Student: The target is a DUF4830 domain-containing protein from Bacillus shivajii: MRKISFLIFVSFIFIIGCQDREREGIPFPKEHENYLSSYGWDIRYSHSKVYFNYQETDKSIVHNQLNEHQKYVQEKKENANIDLTPYLDEPILQRGYIVETGSLNYDWIQAYVYEADDEMIGGYLVLYRKDKNDGVPVEIPLLDYQDLVG

The starting nanobody is: QVQLVESGGGLVQAGGSLRLSCAASGRTSSLYNMGWFRQAPGKEREIVGAITLKLGMKYYADSVRGRVTISRDYAQNTVYLQMNSLKPEDTAVYYCAANGWPLNSIPEGEEFWDYWGQGTQVTVSS

Structure prediction before any mutation:
């Protein structure tokens, strides 16, 4: 599980809650919608789109960036059950989504999806409730919505 | 607590290139992302491109795709926006922005960016 700085993330959580009524968001592929729906997750909107480029050679950040890239890849294996290693020779697209919480008792849930070379790699969830885990969001593997109903 | 200082704006002919710089100072350890927004006359301010400071993950708006490159000088806490093949429609005030969004992603809405520079004018003439 991944913990995020409590002070910084609390500020962001409040902003997200205040700003998430009726957003259009970034246009997103039907394939991502179908993928998340197959786990029972309905997208409210996409809030982020980034490329992770392991092979990029920006000499201004070479030493520390390589170590952080390797750590990131390992963290996704451990916390999200996603192996990015086969895809590191090309840019990896990461999309972030706010999803419907439904009957789950969370303040918000985000889903993240990876793809490379038009191939879906996998996804993971970030769960938040202010009175849980000291108000720190938790990263978990992409699970069926029904498996979280409790 | 964080100050952002842009430089590199100015007048350039269409087809030309320009490099914008943004130097961050103050409590920069709280920053997770830096990026560039622009506002053309009569338009809403829009993201141009951004970089996650730890992993170097990058975002570019479709309107500038293939014409801009964002990069970072790690030693000087400086982020650059290299703009090539400039068009008159790129004329705008360009703003550096930064935030503490820690999710290894780049939020596109300006409301998620905590710190802003003063802006630098870019004018592209025909």
């Amino acid at each position: 599980m991944r913990k995020i700085s409590f002070l910084i993330f609390v500020s962001f959580i409040f902003i997200i809650g205040c700003q998430d009524r009726e957003r259009e968001g970034i246009p997103f592929p039907k394939e991502h919608e179908n993928y998340l729906s197959s786990y029972g997750w309905d997208i409210r909107y996409s809030h982020s789109k980034v490329y992770f480029n392991y092979q990029e050679t920006d000499k201004s950040i070479v030493h520390n960036q390589l170590n952080e890239h390797q750590k990131y890849v390992q963290e996704k294996k451990e916390n999200a059950n996603i192996d990015l290693t086969p895809y590191l020779d090309e840019p990896i697209l990461q999309r972030g989504y706010i999803v419907e919480t439904g009957s789950l008792n969370y303040d918000w849930i985000q889903a993240y999806v990876y793809e490379a070379d038009d191939e879906m790699i996998g996804g993971y969830l970030v769960l938040y409730r202010k009175d849980k885990n000291d108000g720190v969001p938790v990263e978990i593997p992409l699970l069926d919505y029904q498996d979280l109903v409790g | 607590q964080v100050q952002l200082v842009e430089s590199g704006g100015g007048l350039v002919q269409a087809g030309g290139s320009l490099r914008l710089s943004c130097a961050a100072s103050g409590r920069t350890s709280s920053l997770y992302n830096m990026g560039w927004f622009r506002q053309a006359p009569g338009k809403e301010r829009e993201i141009v491109g951004a970089i996650t400071l730890k992993l170097g993950m990058k975002y570019y708006a479709d309107s500038v795709r293939g014409r801009v490159t964002i990069s970072r000088d790690y030693a000087q806490n400086t982020v650059y926006l290299q703009m090539n093949s400039l068009k008159p429609e790129d004329t705008a005030v360009y703003y550096c922005a930064a935030n503490g969004w820690p999710l290894n992603s780049i939020p596109e809405g300006e409301e998620f960016w905590d710190y802003w520079g003063q802006g630098t004018q870019v004018t592209v003439s025909s």

Tutor: All structures and binding effects here are computed predictions, not measurements.

Student: Numbering sequentially along each chain, what do the binder substitutions Gly56Ala and Pro102Gly do?

Tutor: Predicted affinity falls. Gly56 in CDR2 only grazes target Gln65, and Pro102 in CDR3 has no stable contact, yet the variant cannot be placed reliably. Altered loop flexibility is a possible cause. The starting design remains the parent, the one each step builds on.

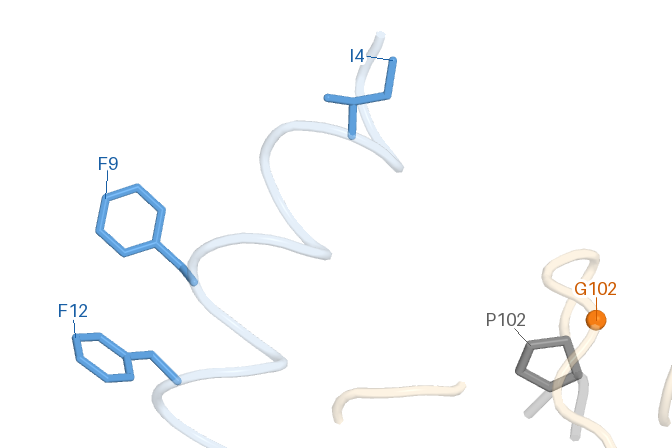
Pro102Gly, with the old side chain gray, the new orange, and target Ile4, Phe9 and Phe12 blue. Dashes in these pictures mark polar contacts in a single prediction; the description keeps to bonds found in a majority of the models.

Student: What about Tyr59Asp with Gly109Asp?

Tutor: That pair comes out behind in the prediction and is dropped. Binder Tyr59 in CDR2 lies against target Lys49, while Gly109 in CDR3 brushes target Arg23. Aspartates might seem suited to those positive neighbors, but no dependable pose emerges. Losing the ring's packing may outweigh any attraction.

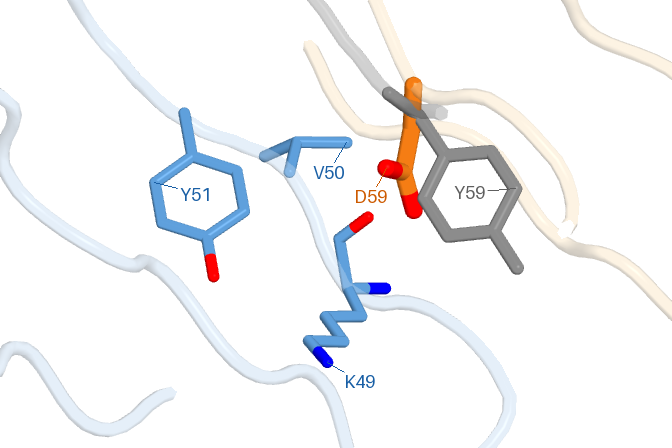
Tyr59Asp beside target Lys49, Val50 and Tyr51.

Student: And Ser30Tyr with Tyr59Arg?

Tutor: Predicted affinity is far lower, so the parent stays. Ser30 in CDR1 has no lasting contact to lose, and the variant's placement is uncertain. Arginine at binder position 59 could repel target Lys49, though the paired substitutions prevent assigning blame.

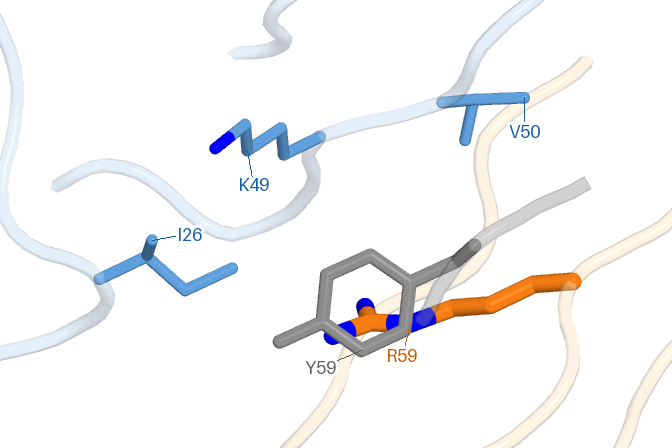
Tyr59Arg with target Ile26, Lys49 and Val50.

Student: What does Ser105Asp do?

Tutor: Predicted affinity hardly changes. This CDR3 serine only skims the target's strands, whereas aspartate hydrogen-bonds to target His47, Ser48 and Tyr112. The cost of taking a charge out of water may offset those bonds. The parent is unchanged.

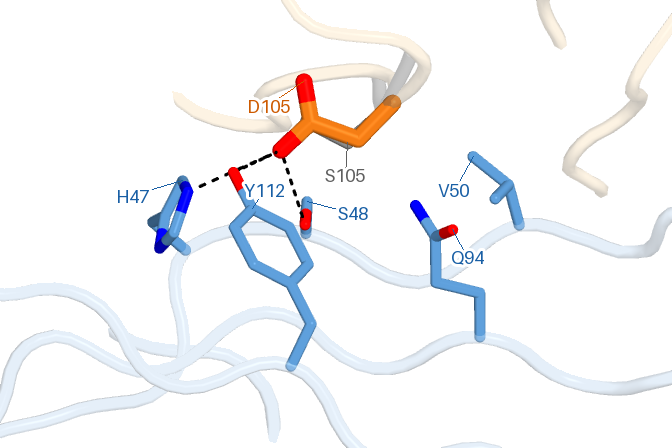
Ser105Asp among target His47, Ser48, Val50, Gln94 and Tyr112.

Student: Suppose Asn104Asp accompanies Ser105Asp?

Tutor: This design is predicted to bind more tightly and becomes the parent. Binder Asp105 hydrogen-bonds to target Ser48 and Tyr112. Binder Asp104, like the asparagine, rests on target Tyr72 and makes a backbone hydrogen bond to target Gln94. Binder Lys54 loses its salt bridge to target Glu68. Comparison with the previous step credits Asp104 in this setting, although its contacts don't explain why.

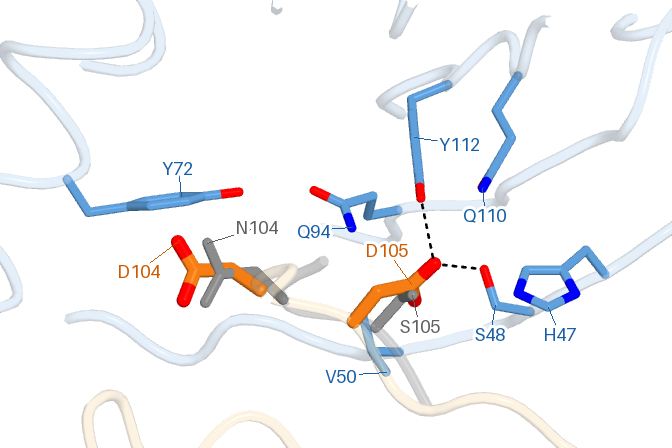
Asn104Asp and Ser105Asp with target Ser48, Tyr72, Gln94 and Tyr112.

Student: How do Tyr32Asp and Lys58Met fare?

Tutor: They come out level in the prediction and aren't kept. Position 32 in CDR1 has no consistent contact either way. Methionine at CDR2 position 58 gives up the salt bridge to target Glu56 but preserves the backbone pairing with target Tyr51, suggesting that the charge is dispensable.

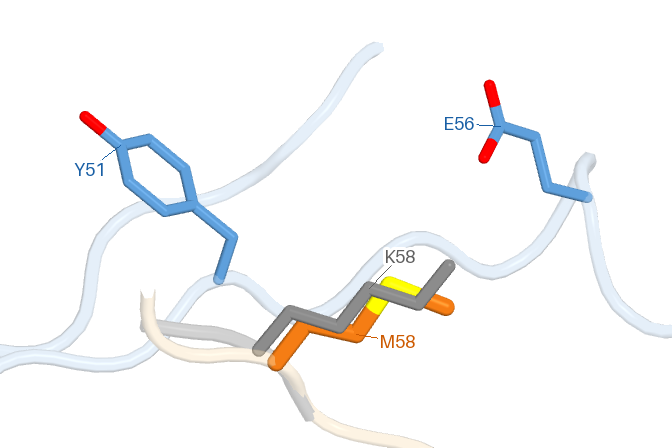
Lys58Met near target Tyr51 and Glu56.

Student: What happens with the reversal Asp105Ser?

Tutor: Predicted affinity falls sharply. The carboxylate that bonds to target Ser48 and Tyr112 is gone, and the binder has no convincing pose. Binder Asp105 makes little difference alone but matters greatly beside Asp104, so the two appear to cooperate. Both stay.

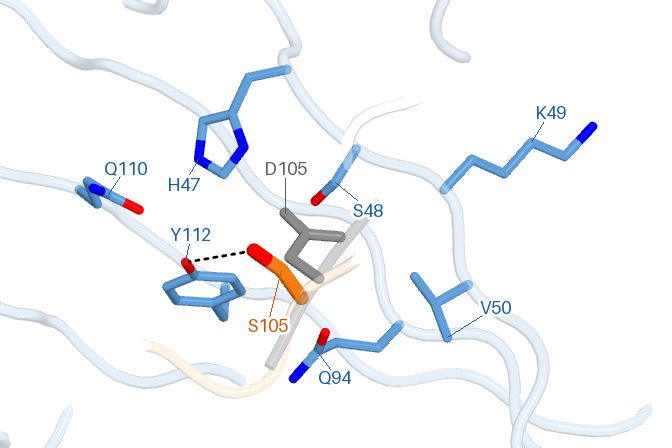
Asp105Ser with target His47, Ser48 and Tyr112.

Student: And Glu108Phe together with Gly109Glu?

Tutor: Predicted affinity rises, and both CDR3 substitutions enter the parent. Binder Glu108 forms a salt bridge with target Arg23; phenylalanine instead nestles against target Ile26 and the strand from Ser46 to Lys49, pairing backbones with His47. Binder Glu109 also hydrogen-bonds to that histidine. Covering the strand with a ring plausibly beats an exposed salt bridge, but neither substitution is tested alone.

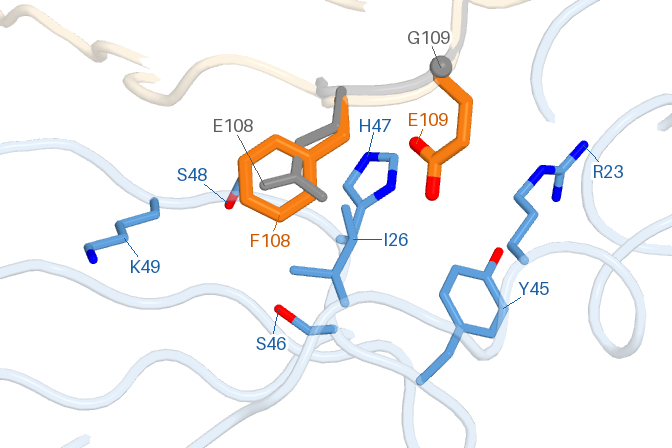
Glu108Phe and Gly109Glu with target Arg23, Ile26 and Tyr45 through Lys49.

Student: What comes of Leu103Thr?

Tutor: By the model, it is about as likely to bind, so the parent stands. The CDR3 leucine contacts target Val126 and Pro137, while the smaller threonine just reaches target Gln110 and Tyr112. The binder shifts, losing its backbone bond to target Tyr51 but gaining contacts with target Tyr45 and Tyr128, which may compensate.

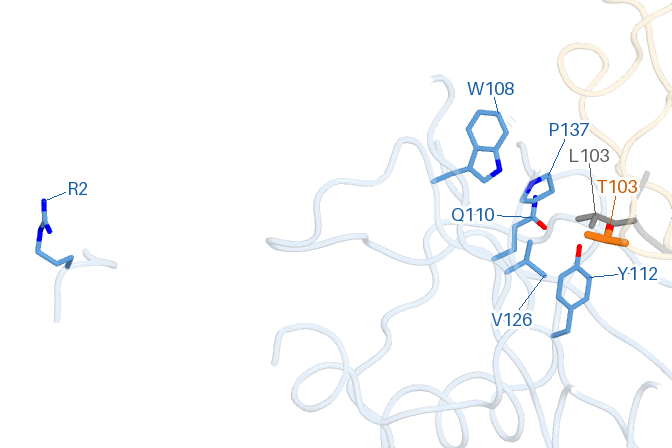
Leu103Thr among target Gln110, Tyr112, Val126 and Pro137.

Student: How about Leu53Thr plus Asp104Glu?

Tutor: Predicted affinity is much the same, and neither is retained. CDR2 position 53 loses only marginal contact with target Ile61 and Val62. In a shifted pose, binder Glu104 leaves target Tyr72 and scarcely meets target Gln94. Perhaps keeping the negative charge matters more than those exact contacts.

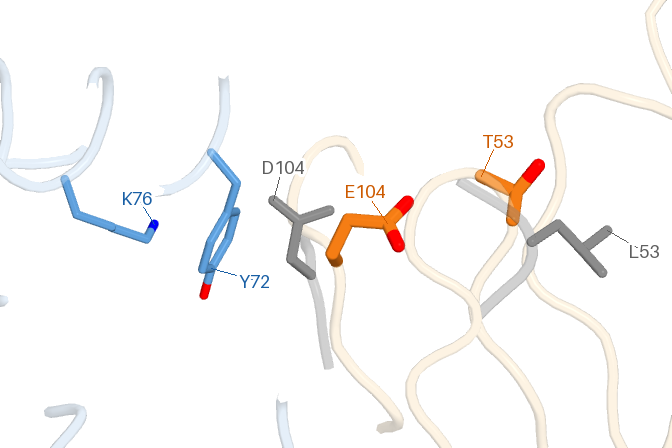
Asp104Glu and Leu53Thr, shown with target Tyr72 and Lys76.

Student: What is the effect of Gly100Arg?

Tutor: It roughly ties with the parent in the prediction and is set aside. The CDR3 glycine lightly touches target Ser5, while arginine leans on target Ile4. That extra contact near the target's N-terminus seems to add little.

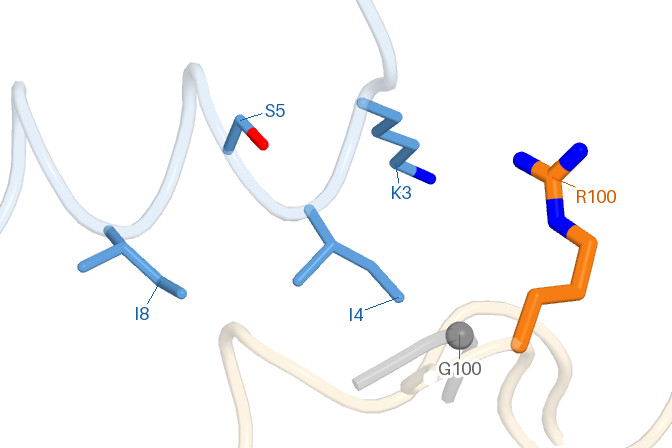
Gly100Arg near target Lys3, Ile4, Ser5 and Ile8.

Student: And Trp101Tyr?

Tutor: This comes out ahead in the prediction and is the new parent. The CDR3 tryptophan sits against target Trp108; tyrosine instead hydrogen-bonds to target His47 and Gln110. A smaller ring bearing a hydroxyl probably suits these polar partners. Binder Glu109 also gains a hydrogen bond to target Tyr45, while some packing against target Tyr72 and Ser48 is lost.

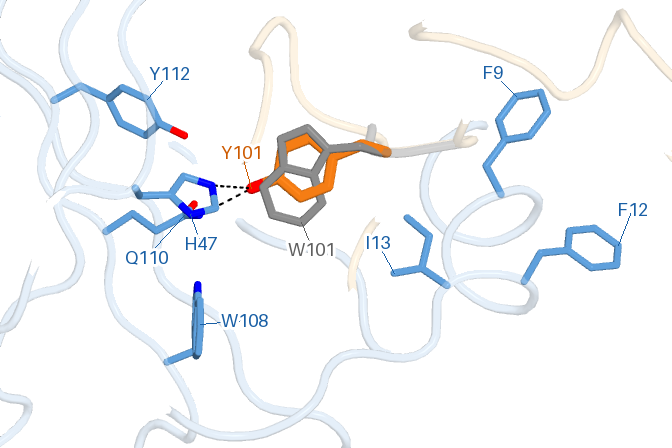
Trp101Tyr with target His47, Trp108 and Gln110.

Student: What follows from Leu55Ser with Ile106Tyr?

Tutor: The variant is much less likely to bind, by the model, and is discarded. Leu55 in CDR2 fits against target Glu68, His69 and Tyr72 on a helix, and Ile106 in CDR3 against target Val50. Serine may be too small and tyrosine too bulky, but with no trustworthy pose, both ideas remain inferences.

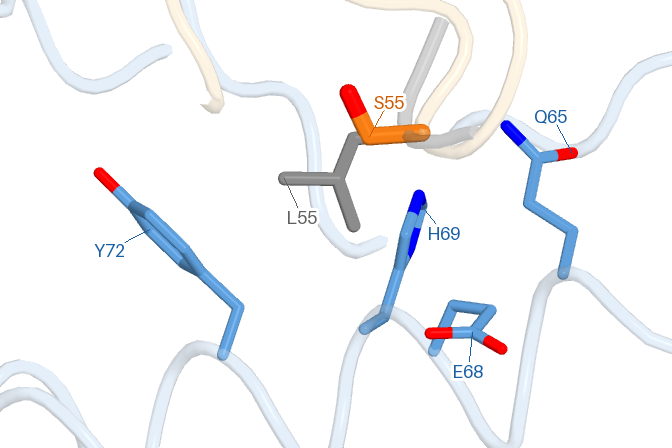
Leu55Ser laid onto the parent's pose, beside target Gln65, Glu68, His69 and Tyr72.

Student: How does Asp104Ser compare?

Tutor: It is predicted to bind far more weakly, so binder Asp104 stays. The aspartate lies near target Glu75, and removing that like charge might look helpful. Yet the binder adopts a different pose, with serine hydrogen-bonding to target Lys76 and Glu139 rather than Gln94. The acid may help organize the loop.

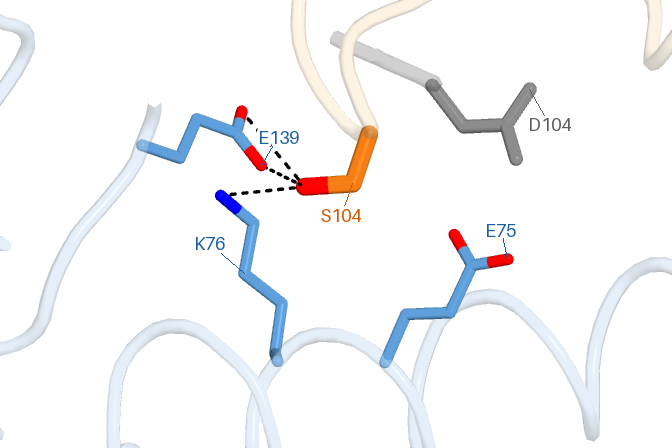
Asp104Ser with target Glu75, Lys76 and Glu139, the parent laid onto the new pose.

Student: And Asp104Tyr with Phe108Gly?

Tutor: They come out far behind in the prediction, leaving the parent in place. Binder Tyr104 contacts target Tyr72 and Glu75 but lacks the bond to Gln94. Binder Gly108 keeps a backbone bond to target His47 but none of the ring's packing. The pose shifts, and binder Lys58 loses its bonds to target Tyr51 and Glu56. Either substitution could be responsible.

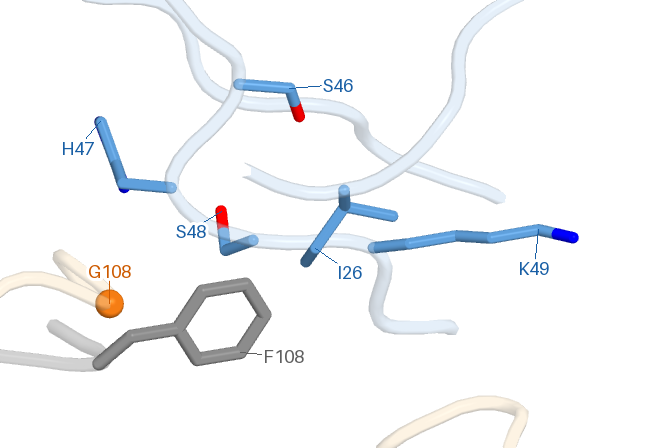
Phe108Gly with target Ile26 and Ser46 through Lys49.

Student: Which design is best overall?

Tutor: The one carrying Trp101Tyr, Asn104Asp, Ser105Asp, Glu108Phe and Gly109Glu. Its predicted affinity is far higher than the starting design's, and its interface is modelled with confidence. Its sequence is: QVQLVESGGGLVQAGGSLRLSCAASGRTSSLYNMGWFRQAPGKEREIVGAITLKLGMKYYADSVRGRVTISRDYAQNTVYLQMNSLKPEDTAVYYCAANGYPLDDIPFEEEFWDYWGQGTQVTVSS

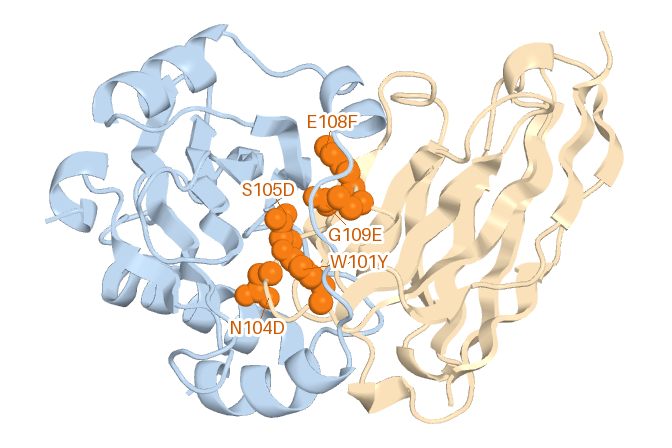
The final complex, with the target pale blue, the binder pale orange and the substituted side chains as orange spheres.

Student: So what does this target want from a binder?

Tutor: The predictions favor a CDR3 that combines hydrogen bonding with packing along the target's strands. That means tyrosine at 101 for target His47 and Gln110, and an acid at 104 alongside aspartate at 105, which engages target Ser48 and Tyr112. Phenylalanine at 108 and glutamate at 109, favored as a pair, cover target Tyr45 through Lys49.

The favored designs also keep hydrophobic binder Leu55 on the target helix, binder Met57 and Ile106 on target Val50, the ring of binder Tyr59 on target Lys49, and the backbone of binder residue 58 paired with target Tyr51. Side chains at binder positions 58, 100 and 103 appear more forgiving.

The predictions argue against replacing either of the paired aspartates with serine. Less certainly, because these substitutions come in pairs, they disfavor charge at 59, small residues at 55 or 108, a bulky ring at 106, and disturbing binder Gly56 and Pro102.